# Mutations in a nanobody directed at a glutaredoxin domain

A tyrosine just ahead of the two-cysteine motif is the most distinctive residue of this site on a eukaryotic glutaredoxin domain-containing protein. The binder is a nanobody (VHH), numbered sequentially along its chain, as is the target. All structures and binding changes described here come from computer prediction, and none is measured.

Target sequence: MSTFFRRLFYTTTPAMSEAAKQKAQKLIDENAVMVFSKSYCPYCTATKTKLKGMGAKYNVLELDQIDDGSAIQDALEKITGQRSVPNIFIGQKHIGGNSDFQALDNSESLIKAAGAL

Starting nanobody: QVQLQESGGGVVGPGGSLRLACAFSGRTSSINVIAWFRQTPGEERDFVAAIAWSGGLTSYGDFVEGRFTITRDNAKNTVNLQMNFLKPEDTADYYCAADPGDGSGRLLTYWGQGTQVTVSS

That tyrosine, the target's Tyr40, lies in a loop and initially meets the binder's Phe37, Phe47, Asp99 and Leu108. In the adjoining target helix, Pro42 and Tyr43 contact CDR1 and CDR2, while CDR3 extends toward the target's Lys38, Asp64, Ser70, Gln73 and Arg83. Each round mutates the baseline, meaning the best design so far, and is judged against it.

Round 1. I34M in CDR1 and D99E in CDR3 are together predicted to be beneficial. Position 34 has no steady target contact with either side chain. Glu99 keeps the hydrogen bond that Asp99 makes to the target's Tyr40 and also packs against it, plausibly because of its extra methylene. Elsewhere, the binder's Ser104 gains a backbone hydrogen bond to the target's Arg83, while bonds from Gly103 to the target's Gln73 and from Arg106 to its Asp64 disappear. This round cannot apportion the credit, and both mutations enter the baseline.

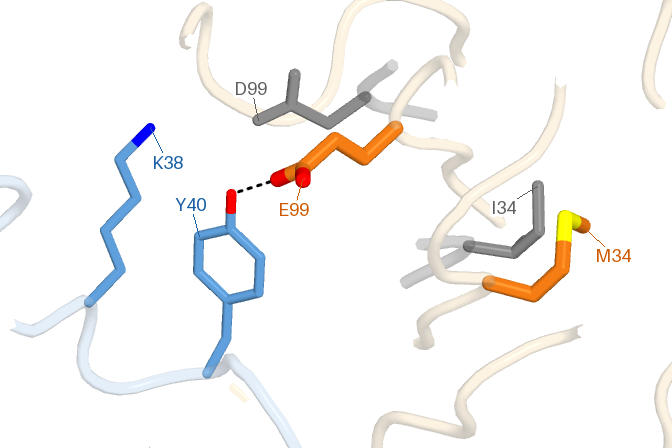
D99E and I34M are shown with the target's Lys38 and Tyr40, with old side chains in gray, new ones in orange and target residues in blue. Dashes in these pictures mark polar contacts in a single prediction; only those that persist from model to model count as bonds in the text.

Round 2. L108W in CDR3 is predicted to be strongly deleterious. Tryptophan packs against the target's Tyr40, as leucine does, but the binder loses the hydrogen bonds from Glu99 to Tyr40 and from the Gly105 backbone to the target's Gln73. The bulky indole probably disturbs the fit of CDR3 around the tyrosine. Leu108 stays.

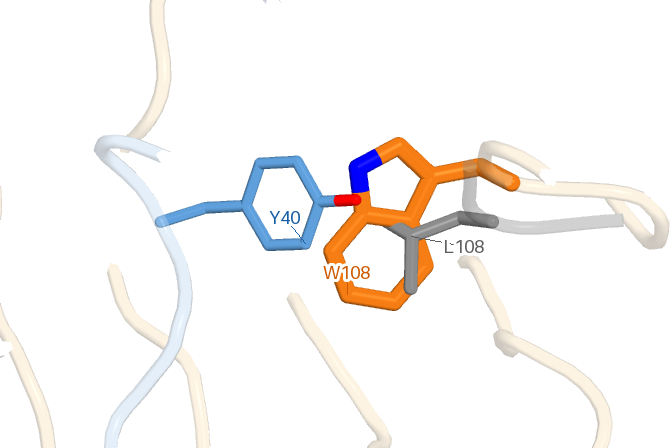
L108W is shown beside the target's Tyr40.

Round 3. For the CDR2 pair A52V and S59L, the prediction is strongly deleterious. In the baseline, Ala52 lies against the target's Tyr43, and Ser59 touches its Pro42 and hydrogen-bonds to its Thr45. The variant cannot be placed reliably, so its contacts are unknown. Both side chains grow and one loses a hydroxyl, so crowding or the missing bond could be responsible. Neither mutation is kept.

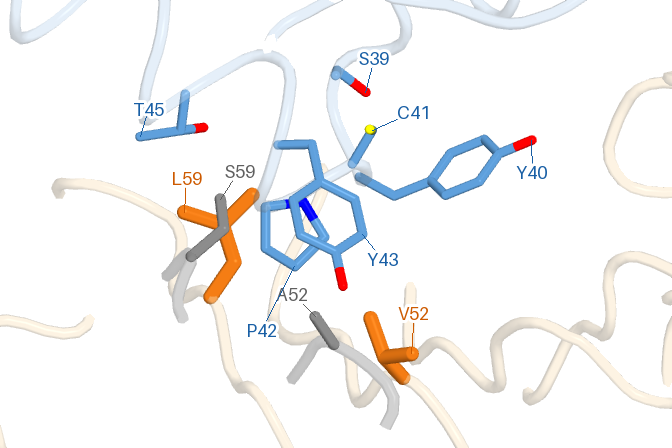
S59L and A52V appear with target residues Ser39 to Tyr43 and Thr45.

Round 4. N32R in CDR1 is predicted to be beneficial. Asn32 hydrogen-bonds to the target's Tyr43, whereas Arg32 packs along that residue and hydrogen-bonds to the backbone of the target's Val85. The longer side chain appears to do two jobs, covering an aromatic surface and delivering a donor to a loop that asparagine does not reach. Arg32 joins the baseline.

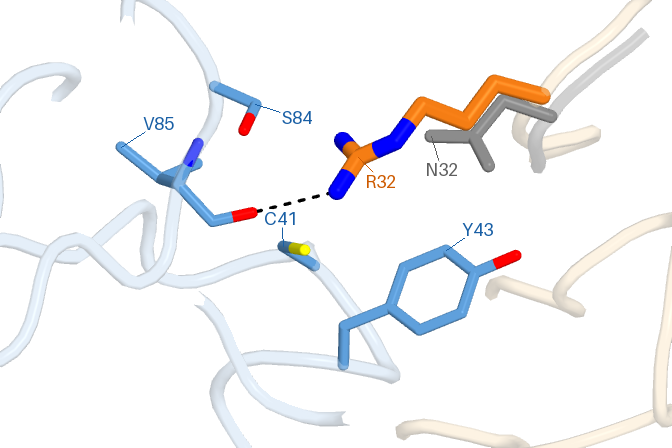
N32R is shown with the target's Cys41, Tyr43, Ser84 and Val85.

Round 5. A beneficial effect is predicted for R106Y in CDR3. Arg106 has no steady target contact in the baseline. Tyr106 packs against the target's Leu63, Gly69 and Ser70, hydrogen-bonds to the Leu63 backbone, and bonds through its own backbone to the target's Lys38. A flat ring with a polar tip seems well suited to this patch, enough to outweigh the lost packing of the binder's Leu107 on the target's Lys38 and Tyr40. The mutation is carried forward.

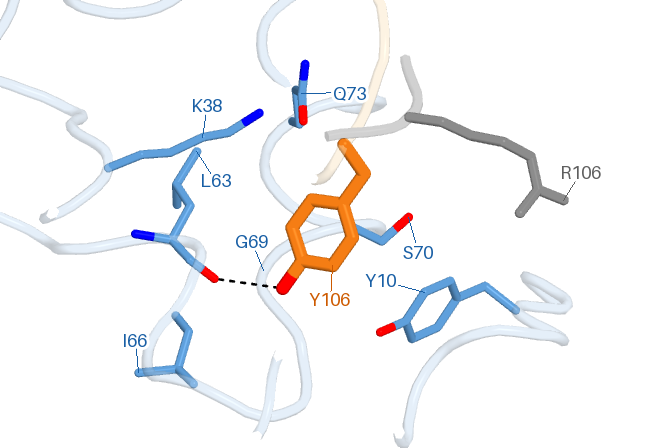
R106Y appears among the target's Tyr10, Lys38, Leu63, Ile66, Gly69, Ser70 and Gln73.

Round 6. G103Q in CDR3 is predicted to be neutral. Gly103 only grazes the target's Gln73, Arg83 and Ser84, and glutamine finds no steady partner. The binder's Tyr106 gives up the target's Leu63 and Gly69 but gains its Arg83, while Val33 and Ala52 add packing on the target's Tyr40 and Pro42, respectively. These shifts may cancel out. The baseline is unchanged.

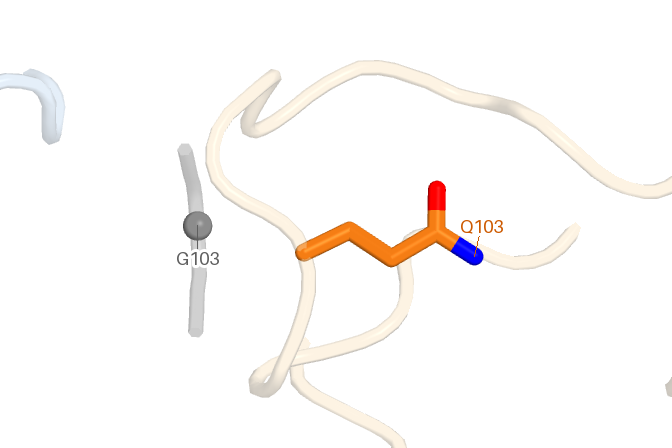
G103Q is shown with the old binder laid onto the new pose, and no target residue is near enough to be drawn.

Round 7. The CDR2 mutation T58M is also neutral in the prediction. Threonine and methionine both make only glancing contact with the target's Pro42 and Thr45, so the longer, less polar side chain apparently finds no additional surface to cover. Thr58 is retained.

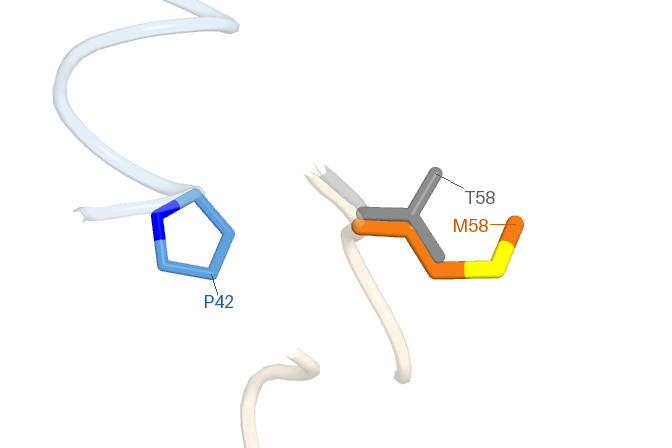
T58M is shown near the target's Pro42.

Round 8. Combining S104D and Y106R in CDR3 is predicted to be deleterious. Asp104 preserves the packing and backbone hydrogen bond that serine makes with the target's Arg83. Arg106 loses the tyrosine's contacts with the target's Lys38, Leu63, Gly69 and Ser70, and brings a positive charge close to that of Arg83. Round 5 makes this reversal the likelier cause, although the aspartate is not tested alone. The pair is discarded.

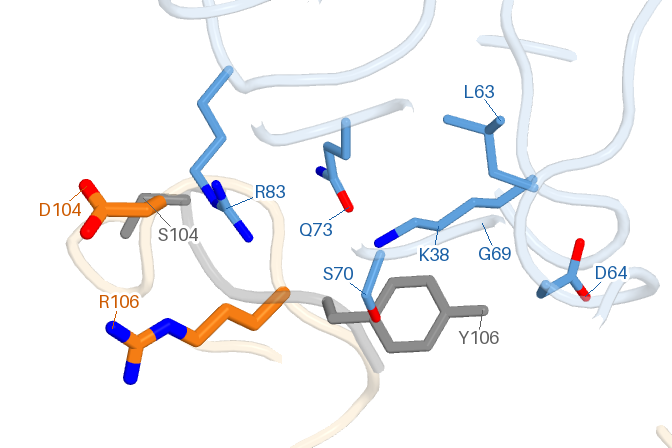
Y106R and S104D appear with the target's Lys38, Leu63, Asp64, Gly69, Ser70, Gln73 and Arg83.

Round 9. T58I in CDR2 has a neutral predicted effect. Isoleucine keeps the branched shape of threonine without its hydroxyl, and it likewise just brushes the target's Pro42 and Thr45. The hydroxyl therefore seems to contribute little to the interface. The baseline keeps threonine.

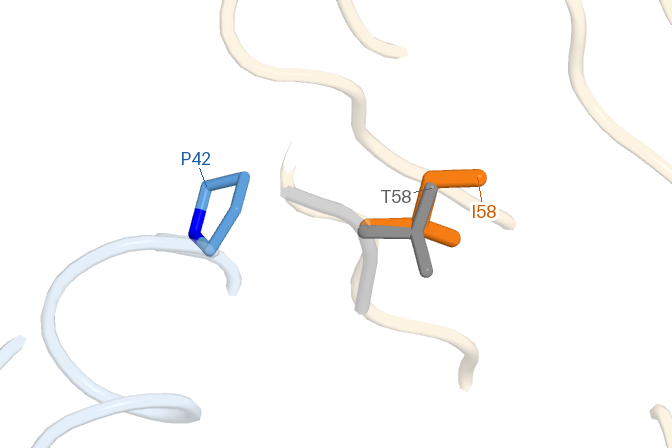
T58I is shown near the target's Pro42.

Round 10. E99D in CDR3 is predicted to be strongly deleterious. Glu99 hydrogen-bonds to the target's Tyr40, which Asp99 scarcely reaches. The binder also loses the packing of Tyr106 on the target's Leu63 and of Leu107 on its Asp64. Because the charge is unchanged, side-chain length is the likely cause. Aspartate does make this hydrogen bond in the starting design, so the need for extra reach seems to depend on the surrounding residues. Glu99 stays.

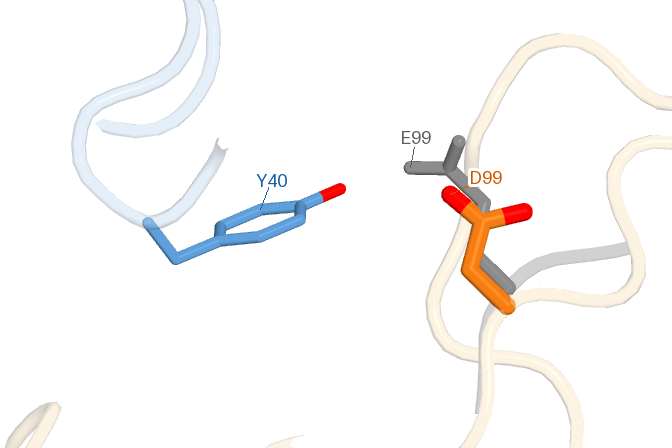
E99D is shown beside the target's Tyr40.

Round 11. Together, S54G in CDR2 and S104N in CDR3 are predicted to be deleterious. Position 54 hardly touches the target's Tyr43 before or after. Asn104 keeps the backbone hydrogen bond to the target's Arg83 but no longer packs against it. The binder's Tyr106 leaves the target's Leu63 and Gly69, while Ala52 and Glu99 gain packing on the target's Pro42 and Tyr40. A looser CDR3 may be the cause, but similar Tyr106 losses are tolerated in round 6, so the contacts explain this only partly. Both serines remain.

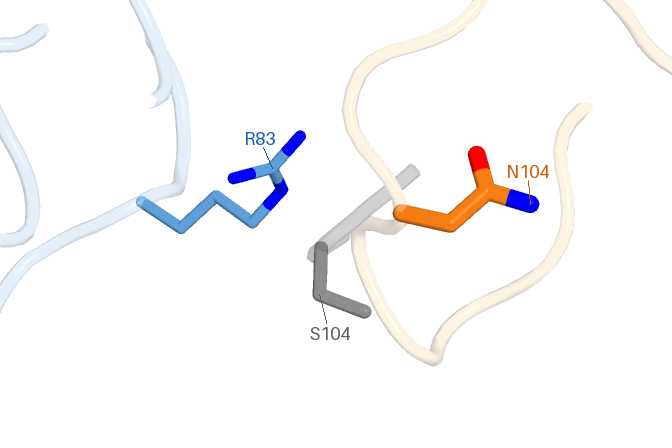
S104N is shown with the target's Arg83.

Round 12. S59Y in CDR2 with L108F in CDR3 gives a strongly deleterious prediction. In the baseline, Ser59 hydrogen-bonds to the backbone of the target's Tyr40 and packs against its Pro42 and Thr45, while Leu108 rests on Tyr40. No dependable arrangement of the complex emerges for the variant. Either new ring could crowd the target's tyrosine, and neither is adopted.

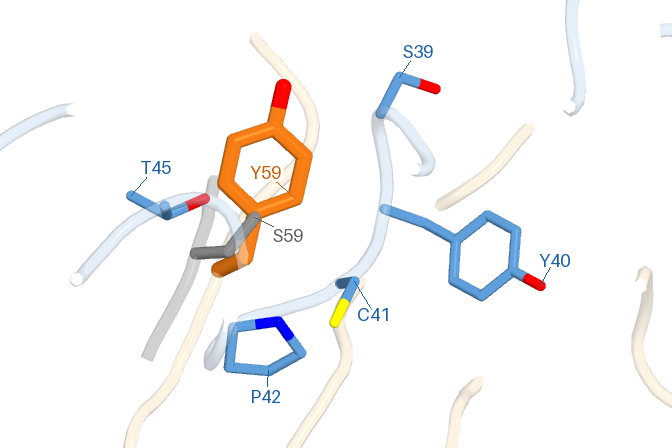
S59Y appears with the target's Ser39, Tyr40, Cys41, Pro42 and Thr45.

Round 13. S59V in CDR2 and E99V in CDR3 are jointly predicted to be strongly deleterious. The two original side chains each hydrogen-bond to the target's Tyr40, and a valine side chain can replace neither bond. The variant's position on the target is uncertain, so the loss of these polar anchors is only an inferred cause. The baseline stands.

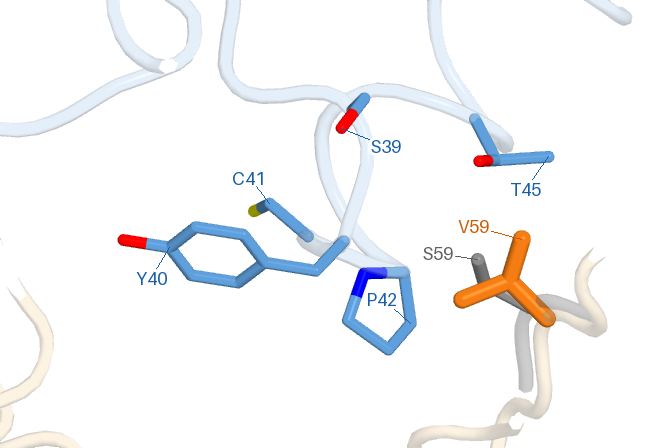
S59V appears with the target's Ser39, Tyr40, Cys41, Pro42 and Thr45.

Round 14. The prediction for R32E in CDR1 with S59D in CDR2 is strongly deleterious. This complex also cannot be modelled with confidence. Glutamate lacks the donors with which Arg32 bonds to the backbone of the target's Val85, and aspartate would put a charge where Ser59 fits against the target's Tyr40, Pro42 and Thr45. Either could be costly, and both are dropped.

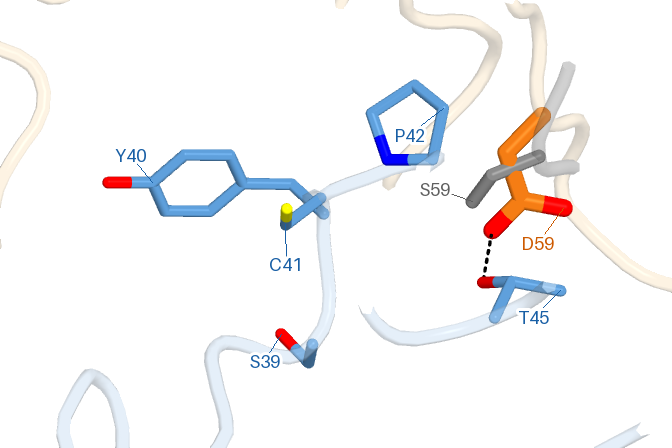
S59D appears with the target's Ser39, Tyr40, Cys41, Pro42 and Thr45.

Round 15. T58L in CDR2 is predicted to be deleterious. Leucine, like threonine, only skims the target's Pro42 and Thr45, but the binder's neighboring Ser59 moves its hydrogen bond from the backbone of the target's Tyr40 to Thr45. The effect may thus be indirect. Since methionine and isoleucine are tolerated, hydrophobicity alone does not account for it. Thr58 is kept.

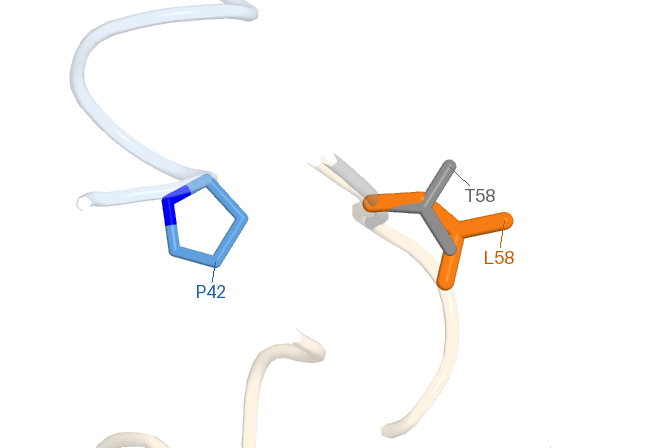
T58L is shown near the target's Pro42.

Round 16. R32I in CDR1 and L108P in CDR3 together have a strongly deleterious predicted effect. Ile32 loses arginine's bond to the target's Val85 and most of its contact with Tyr43. Pro108 still packs on the target's Tyr40, but may constrain the loop. The binder's Gly105 and Tyr106 lose backbone hydrogen bonds to the target's Gln73 and Lys38, and new contacts from Glu99, Gly103 and Tyr106 apparently fail to compensate. The two mutations cannot be separated, and neither is kept.

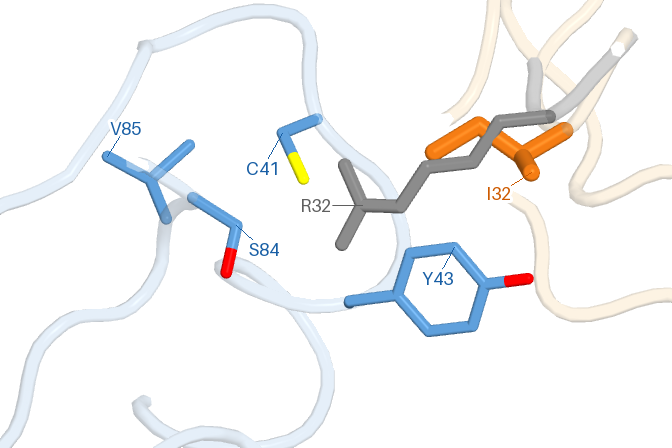
R32I is shown with the target's Cys41, Tyr43, Ser84 and Val85.

Round 17. A52S and L57F, both in CDR2, are predicted to be strongly deleterious as a pair. Position 52 still packs on the target's Tyr43, and position 57 on its Pro42, Tyr43 and Ala46. The binder's Ser59 again trades the backbone of the target's Tyr40 for Thr45. Added polarity or bulk may fit this largely nonpolar surface poorly, but the contacts do not explain so large a loss. The baseline is retained.

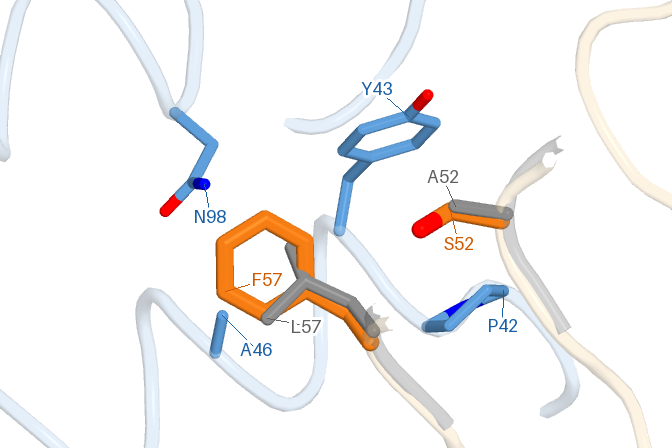
L57F and A52S appear with the target's Pro42, Tyr43, Ala46 and Asn98.

The best design is the baseline established in round 5, which carries N32R, I34M, D99E and R106Y. Its interface is modelled with confidence, and it is predicted to bind far better than the starting nanobody.

Final nanobody: QVQLQESGGGVVGPGGSLRLACAFSGRTSSIRVMAWFRQTPGEERDFVAAIAWSGGLTSYGDFVEGRFTITRDNAKNTVNLQMNFLKPEDTADYYCAAEPGDGSGYLLTYWGQGTQVTVSS

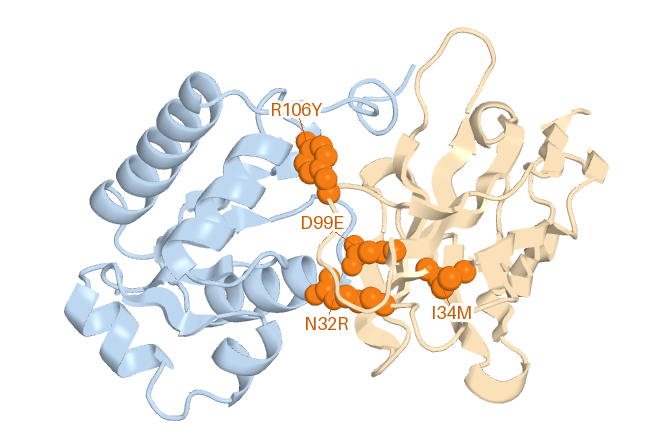
The final complex is shown with the target in pale blue, the binder in pale orange and the side chains that differ from the start as orange spheres.

The predictions favor a binder that surrounds the target's Tyr40 with nonpolar packing from Phe47 and Leu108, a hydrogen bond from the long acidic Glu99, and a small hydroxyl at position 59. Every variant that replaces Ser59 lacks a reliable modelled complex, although each also carries a second mutation. The target's Pro42 and Tyr43 are covered by the binder's aliphatic Val33, Ala50, Ala52 and Leu57. Two further positions are favored to extend the interface: a long donor, Arg32, that reaches past the target's Tyr43 to the Val85 backbone, and an aromatic residue with a polar tip, Tyr106, against the target's Leu63, Gly69 and Ser70.

On the binder, the predictions argue against shortening Glu99, placing tryptophan at 108 or returning a positive charge to 106, near the target's Arg83. Changes to positions 52, 57 and 59 are disfavored in every combination tried, and the substitutions at the peripheral positions 58 and 103 offer no predicted gain.